Target, a RidA family protein from Actinomycetes: MPAVSDGGVAAVGCVAGADVAQVEQAYLNIATALAGIGGSFDDVAKLTIYVVDWTPDKMALLGEGVTRAVAKLGVDPVKPITLLGVAALGEPDLLVEVEATAVLDAA

Starting binder, a 63-residue minibinder: MSKSKLIVDIDTSVSKDGETLNFVSVYYEDEDGKIEKLLDQLDFDDKDAVEKLYKKKIKDYEQ

Computed backbone of the complex, before any changes:
């Protein structure tokens, strides 16, 4: 049942759940960290993705976000992934969290 | 022959408004499998911040 307030305005439909932009940004952030140490997204060995209020229909949103990030980064996005739906993340407004483990040869 | 490696853990979280919480840790694993942390969990906004701290840490480590 939708939330009811003085007009039902802010509590209902205010922000889509894990959507395209959040997934895209998470992947870009991983690439940013790796670039700082001389690596790239290709060095990622494992991803774990947490999505608040996951539903099966969000798989398409996840895929579009990854596609956008790949277009910007020019990398192969195929990685071992664990995908989890969660009720909440560590801060109130967080919608998507991604953990990445990467392995690089030390020159 | 086993080579030395960097193991990099990245944790990124994104809010409904597009704000991010981002952390990176870098570990060095030598040829004997001993692991040392080179970079503590660093909050980062851009690659230049990560690069500067990483390059300083790796130079100090290699001395």
């Amino acid at each position: 049942m939708p939330a009811v307030s003085d007009g039902g305005v802010a509590a209902v439909g205010c922000v889509a759940g894990a959507d395209v932009a959040q997934v895209e940004q998470a992947y870009l952030n991983i690439a940013t960290a790796l670039a700082g140490i001389g690596g790239s997204f290709d060095d990622v060995a494992k991803l774990t993705i947490y999505v608040v209020d996951w539903t099966p229909d969000k798989m398409a949103l996840l895929g579009e976000g990854v596609t956008r990030a790949v277009a910007k980064l020019g990398v192969d996005p195929v990685k071992p992934i664990t995908l989890l739906g969660v009720a909440a993340l560590g801060e109130p407004d967080l919608l998507v969290e991604v953990e990445a483990t990467a392995v690089l040869d030390a020159a | 022959m086993s080579k030395s490696k960097l193991i990099v853990d990245i944790d990124t979280s994104v809010s409904k408004d597009g704000e991010t919480l981002n952390f990176v840790s870098v570990y060095y694993e030598d040829e004997d499998g001993k692991i040392e942390k080179l970079l503590d969990q660093l909050d980062f906004d851009d690659k230049d911040a990560v690069e500067k701290l990483y390059k300083k840490k790796i130079k100090d480590y290699e001395q």

The site combined a target strand, L95 to D105, with a helix running from Q22 to I37. The binder's first strand paired with the target strand through backbone hydrogen bonds, while its second strand, a loop and its helix covered the target helix. All structures and binding outcomes here were computed, not measured. Each variant was made from the best design so far, the incumbent.

The first mutation was L6→F. In the binder's first strand, L6 made a backbone hydrogen bond with target L104 and packed against A106. The variant was predicted to preserve affinity, so the starting design stayed the incumbent. F6 made the same contacts, and the larger ring apparently found nothing extra to grip.

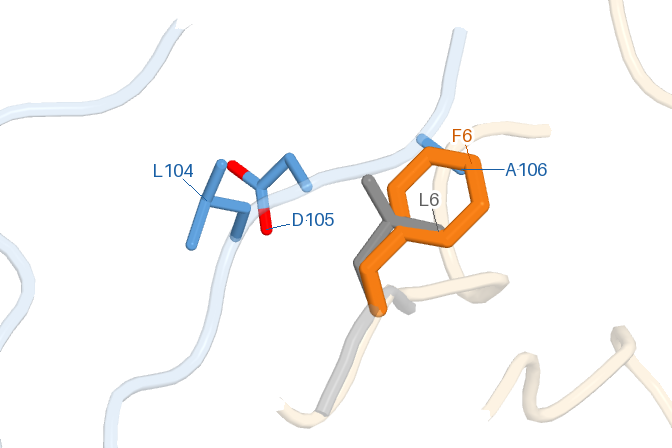
L6→F beside target L104, D105 and A106, with the old side chain gray, the new one orange and target residues blue. Only one of the repeated predictions is pictured each time, with dashes for its possible hydrogen bonds; the text goes by what most predictions agree on, which may be fewer bonds.

S13→R changed a first-strand serine that touched target L94 and E97 and hydrogen-bonded to the latter. With it, the binder was expected to bind about as before, and it was not kept. R13 formed a salt bridge with E97, and binder K47 picked up target A35. Trading a hydrogen bond for a charge pair may gain little when water competes for both.

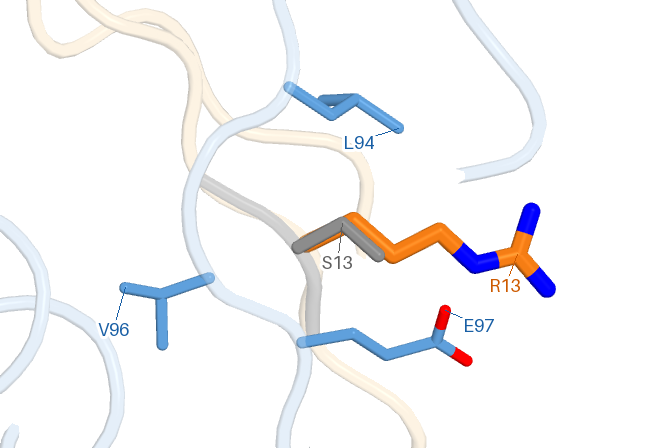
S13→R with target L94, V96 and E97.

D46→S altered a binder loop residue that had no steady contact with the target. The computed verdict was an improved binder, and this became the incumbent. S46 only grazed target T32, while binder K47 gained A35 and binder F44 lost N29. Removing the charge may have let the loop settle better against the target helix. The A35 contact alone seemed an unlikely explanation, since S13→R had produced it too.

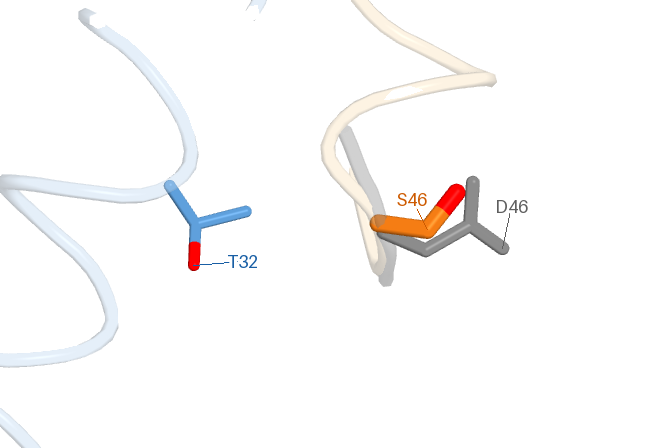
D46→S near target T32.

L6→F was then tried with S46 in place, again replacing the leucine that contacted target L104 and A106. Carrying it, the binder was predicted to attach less firmly, and it was dropped. The contacts were unchanged and did not explain the loss. A mutation tolerated in one background evidently need not be tolerated in the next.

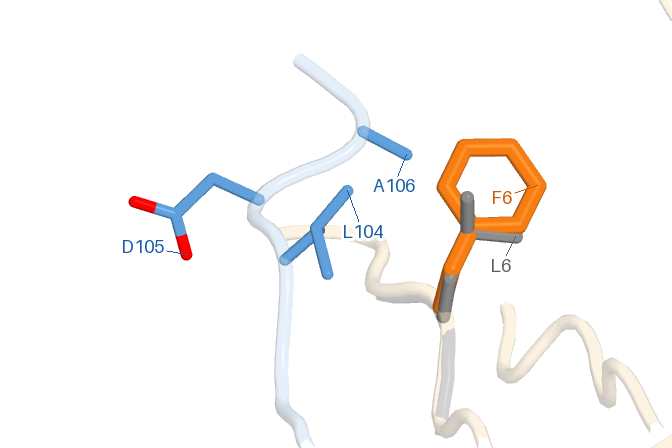
L6→F in the S46 background, with target L104, D105 and A106.

E51→L replaced a glutamate in the binder's helix that lay against target G36. Modelled binding was weaker, so E51 stayed. L51 still touched G36, but binder V24, F44 and V50 lost their contacts with target A33, T32 and G36, respectively. Glycine offers leucine no side chain to pack with, and the swap seemed to disturb the surrounding fit.

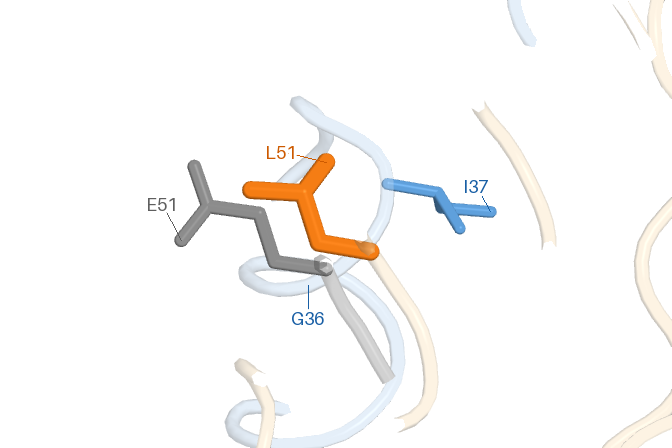
E51→L with target G36 and I37.

K5→V changed a first-strand lysine resting on target V103. Set against the incumbent, the variant was an equivalent binder in the prediction and was not retained. V5 also rested on V103, suggesting that a short hydrophobic group could stand in for the lysine's aliphatic stem.

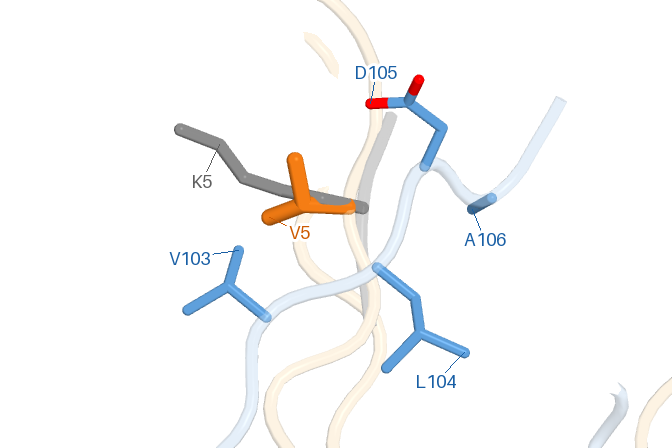
K5→V alongside target V103 through A106.

L6→Y put another side chain on the residue paired with target L104 and packed against A106. It was predicted to lower affinity and was discarded. Y6 kept both contacts, but binder V50 now touched target A33 and binder V24 no longer did. Together with the phenylalanine results, this suggested that an aromatic ring brought no benefit here and could unsettle the packing.

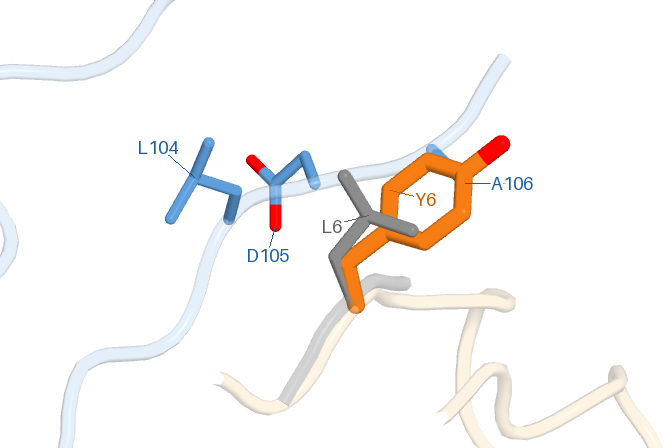
L6→Y with target L104, D105 and A106.

T12→D changed a well-surrounded first-strand residue. T12 packed against target A26, N29, I30 and V98, hydrogen-bonded to N29 and paired with the V98 backbone. With aspartate there, the binder was expected to bind more loosely, so T12 remained. D12 kept the hydrogen bonds but lost the packing on I30 and V98. Binder N22 also lost its packing on N29, and new contacts from binder D11 to E99 and F44 to N29 did not compensate. Threonine's methyl group probably suited this partly hydrophobic spot, where a carboxylate would be costly to bury.

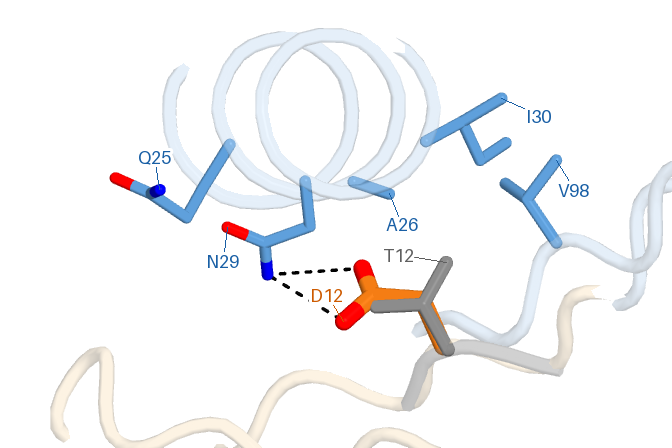
T12→D among target Q25, A26, N29, I30 and V98.

K47→L replaced the lysine in the binder's helix that touched target A35. The prediction was an impaired binder, and the incumbent stood. L47 packed on target N29 and T32 instead, while binder N22, V24 and F44 lost packing on N29, A33 and T32, respectively. The leucine appeared to win its contacts at the expense of other binder residues.

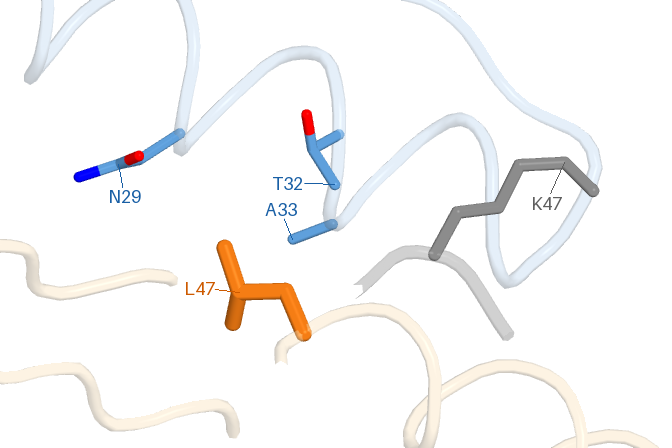
K47→L with target N29, T32 and A33, the old binder laid onto the new pose.

N22→F changed a residue in the binder's second strand that both packed against target N29 and hydrogen-bonded to it. Carrying it, the binder was predicted to attach far less firmly, and it was rejected. F22 still touched N29 but could not make that hydrogen bond. Binder D11 gained target E99, but the S13 hydrogen bond to E97 disappeared, as did the packing of S15 on L94 and V24 on A33. A bulky ring in place of a compact amide likely both deprived N29 of a partner and shifted the binder.

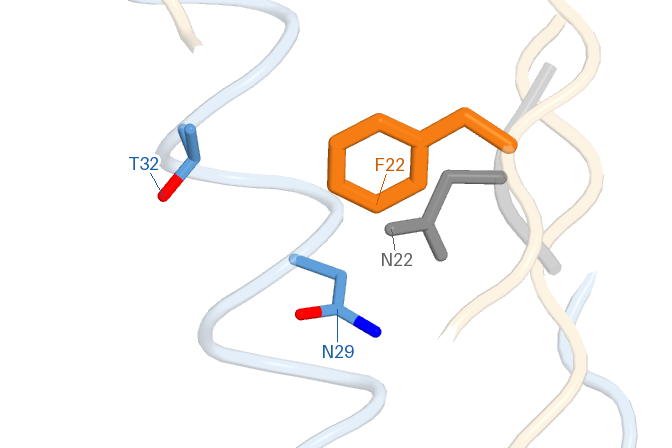
N22→F facing target N29 and T32.

Y54→A shortened a side chain in the binder's helix that packed against target I37. Computed binding was weaker, and the tyrosine stayed. A54 still reached I37, but binder V24 lost target A33 and binder F44 lost T32. The ring may have supported the binder's own packing as well as covering I37.

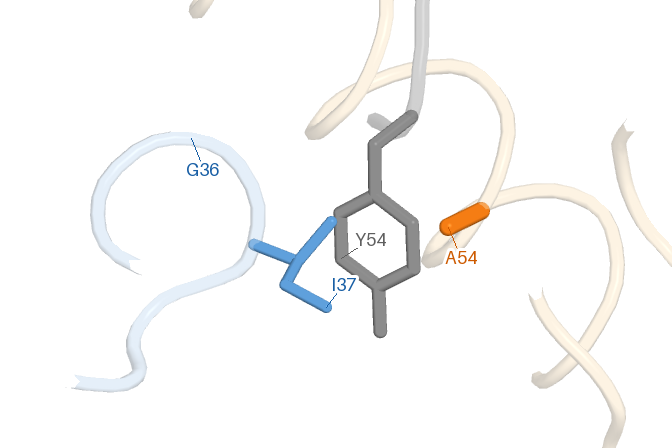
Y54→A with target G36 and I37.

L6→I swapped the leucine contacting target L104 and A106 for its isomer. Set against the incumbent, this was predicted to be a stronger binder, and it took over, carrying both I6 and S46. I6 had the same partners, so the contacts did not explain the gain. Isoleucine branches at the beta carbon and favors strand conformations, so it may have steadied the pairing without the bulk of phenylalanine or tyrosine.

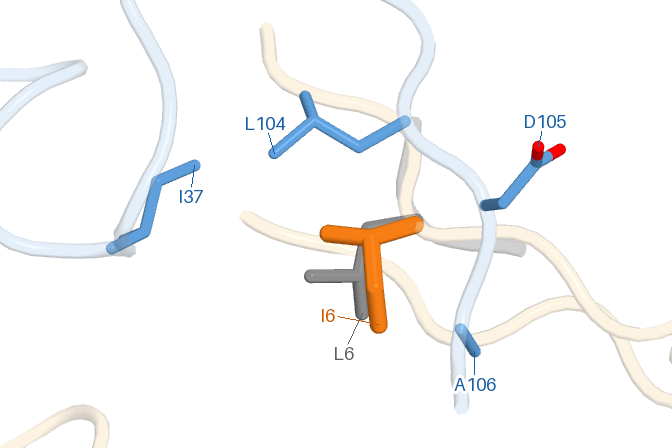
L6→I with target I37, L104, D105 and A106.

D9→E lengthened a first-strand side chain that hydrogen-bonded to target T101. The variant was predicted to preserve affinity and was not carried forward. E9 kept the bond and added packing against T101, so either acid seemed able to serve.

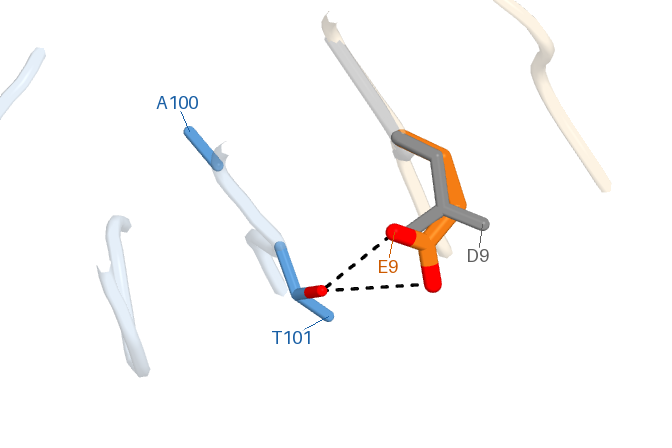
D9→E with target A100 and T101.

S13→A removed the hydroxyl from the serine that touched target L94 and hydrogen-bonded to E97. In the model, the binder bound about as before, and S13 was kept. A13 still packed on both residues without the hydrogen bond. As arginine had also made little difference, a polar link from here to E97 was probably dispensable.

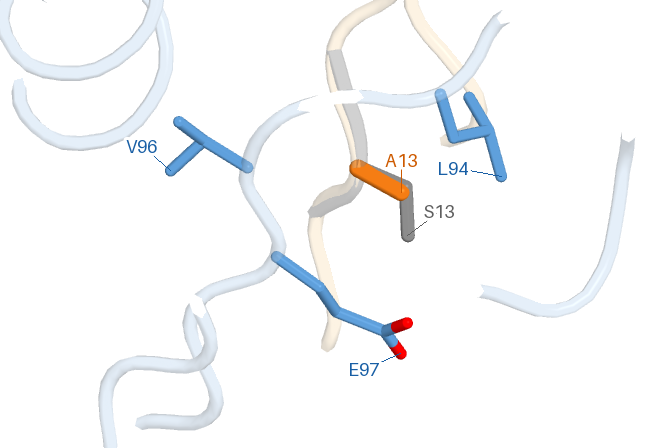
S13→A with target L94, V96 and E97.

K47→E reversed the charge of the binder residue touching target A35. The computed verdict was an equivalent binder, leaving the incumbent in place. E47 touched A35 just as lysine had. Unlike leucine, it left the surrounding contacts intact, suggesting that a flexible, polar side chain mattered more than the sign of its charge.

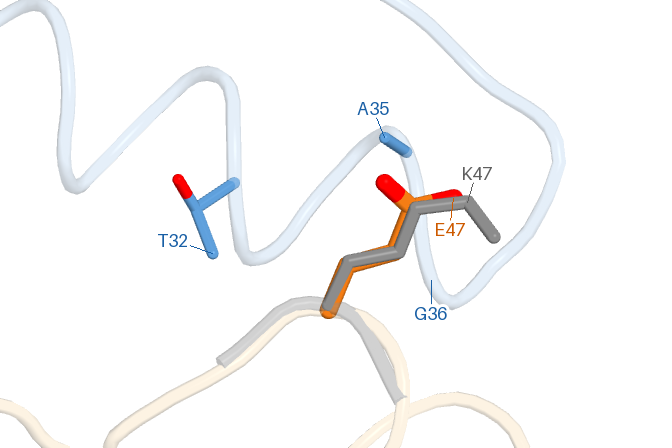
K47→E with target T32, A35 and G36.

G18→N added a side chain in the binder's second strand, where glycine had made no consistent target contact. Carrying it, the binder was expected to attach with about equal firmness, and it was not adopted. N18 packed against target A21 and Q25 and hydrogen-bonded to target Q22, while binder L21 lost target E91. The gains may have been offset by that loss or by giving up glycine's backbone freedom.

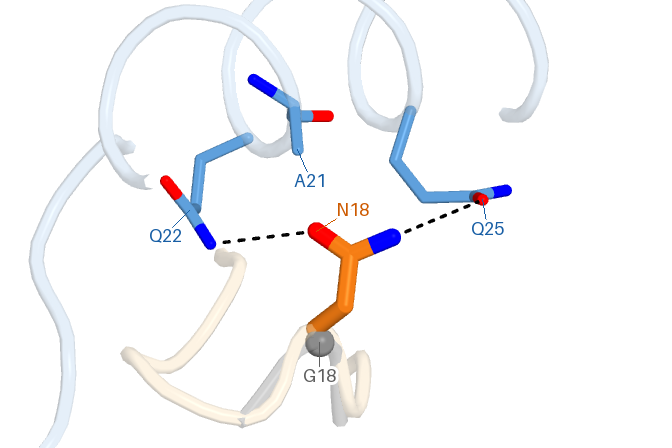
G18→N with target A21, Q22 and Q25.

K47→Y placed a ring where the binder's lysine met target A35. Predicted binding was far weaker, so K47 remained. Y47 hydrogen-bonded to the backbone of target N29 and packed on T32 and A33, while binder N22 lost its packing on N29 and V24 lost A33. Like leucine, tyrosine seemed to intrude on a surface that the second strand already covered, which lysine and glutamate had avoided.

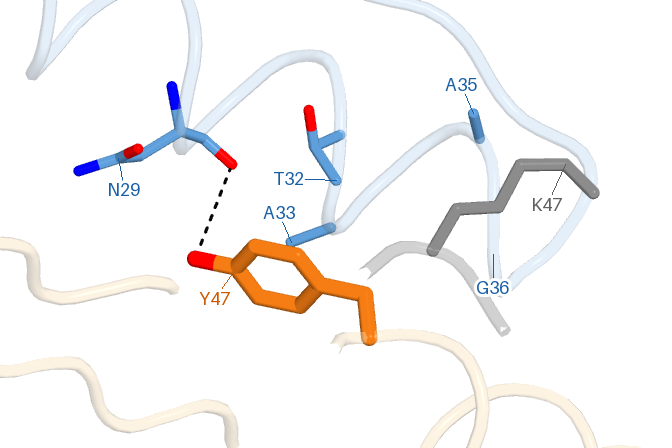
K47→Y with target N29, T32, A33, A35 and G36.

The best design overall carried D46→S and L6→I: MSKSKIIVDIDTSVSKDGETLNFVSVYYEDEDGKIEKLLDQLDFDSKDAVEKLYKKKIKDYEQ

It had a confidently modelled interface and was predicted to bind far better than the starting design.

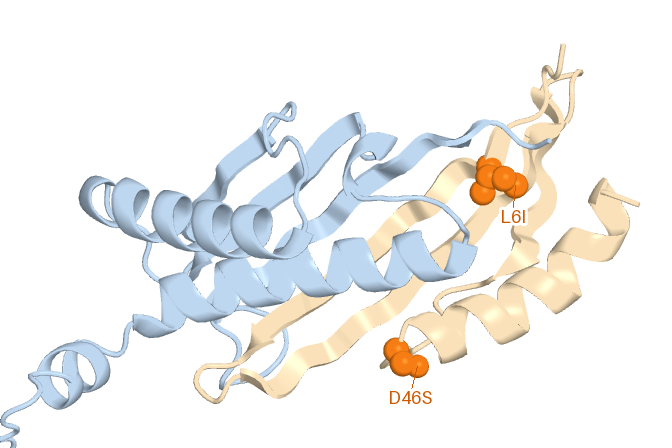
The final complex, with the target pale blue, the binder pale orange and side chains that differ from the start as orange spheres.

For this target, the predictions favored a binder strand paired along the target's edge from D93 to A106. In the models, hydrophobic V8, I10 and V14 on that strand met the target helix around L34, I30 and A26, though none was mutated. Isoleucine did best among the residues tried at binder position 6, and threonine beat aspartate at 12. Positions 5, 9 and 13 tolerated the substitutions tried.

Over the target helix, the predictions favored a compact hydrogen-bonding residue at binder position 22 for target N29, serine over aspartate at 46, and a flexible charged residue at 47. They also favored keeping glutamate at 51 against G36 and a large side chain at 54 against I37. The things to avoid were aromatic rings at 6, 22 and 47, leucine at 47 or 51, and an acid at 12. New contacts were a poor guide by themselves, whereas every variant that pulled binder V24 off target A33 was predicted to bind more weakly.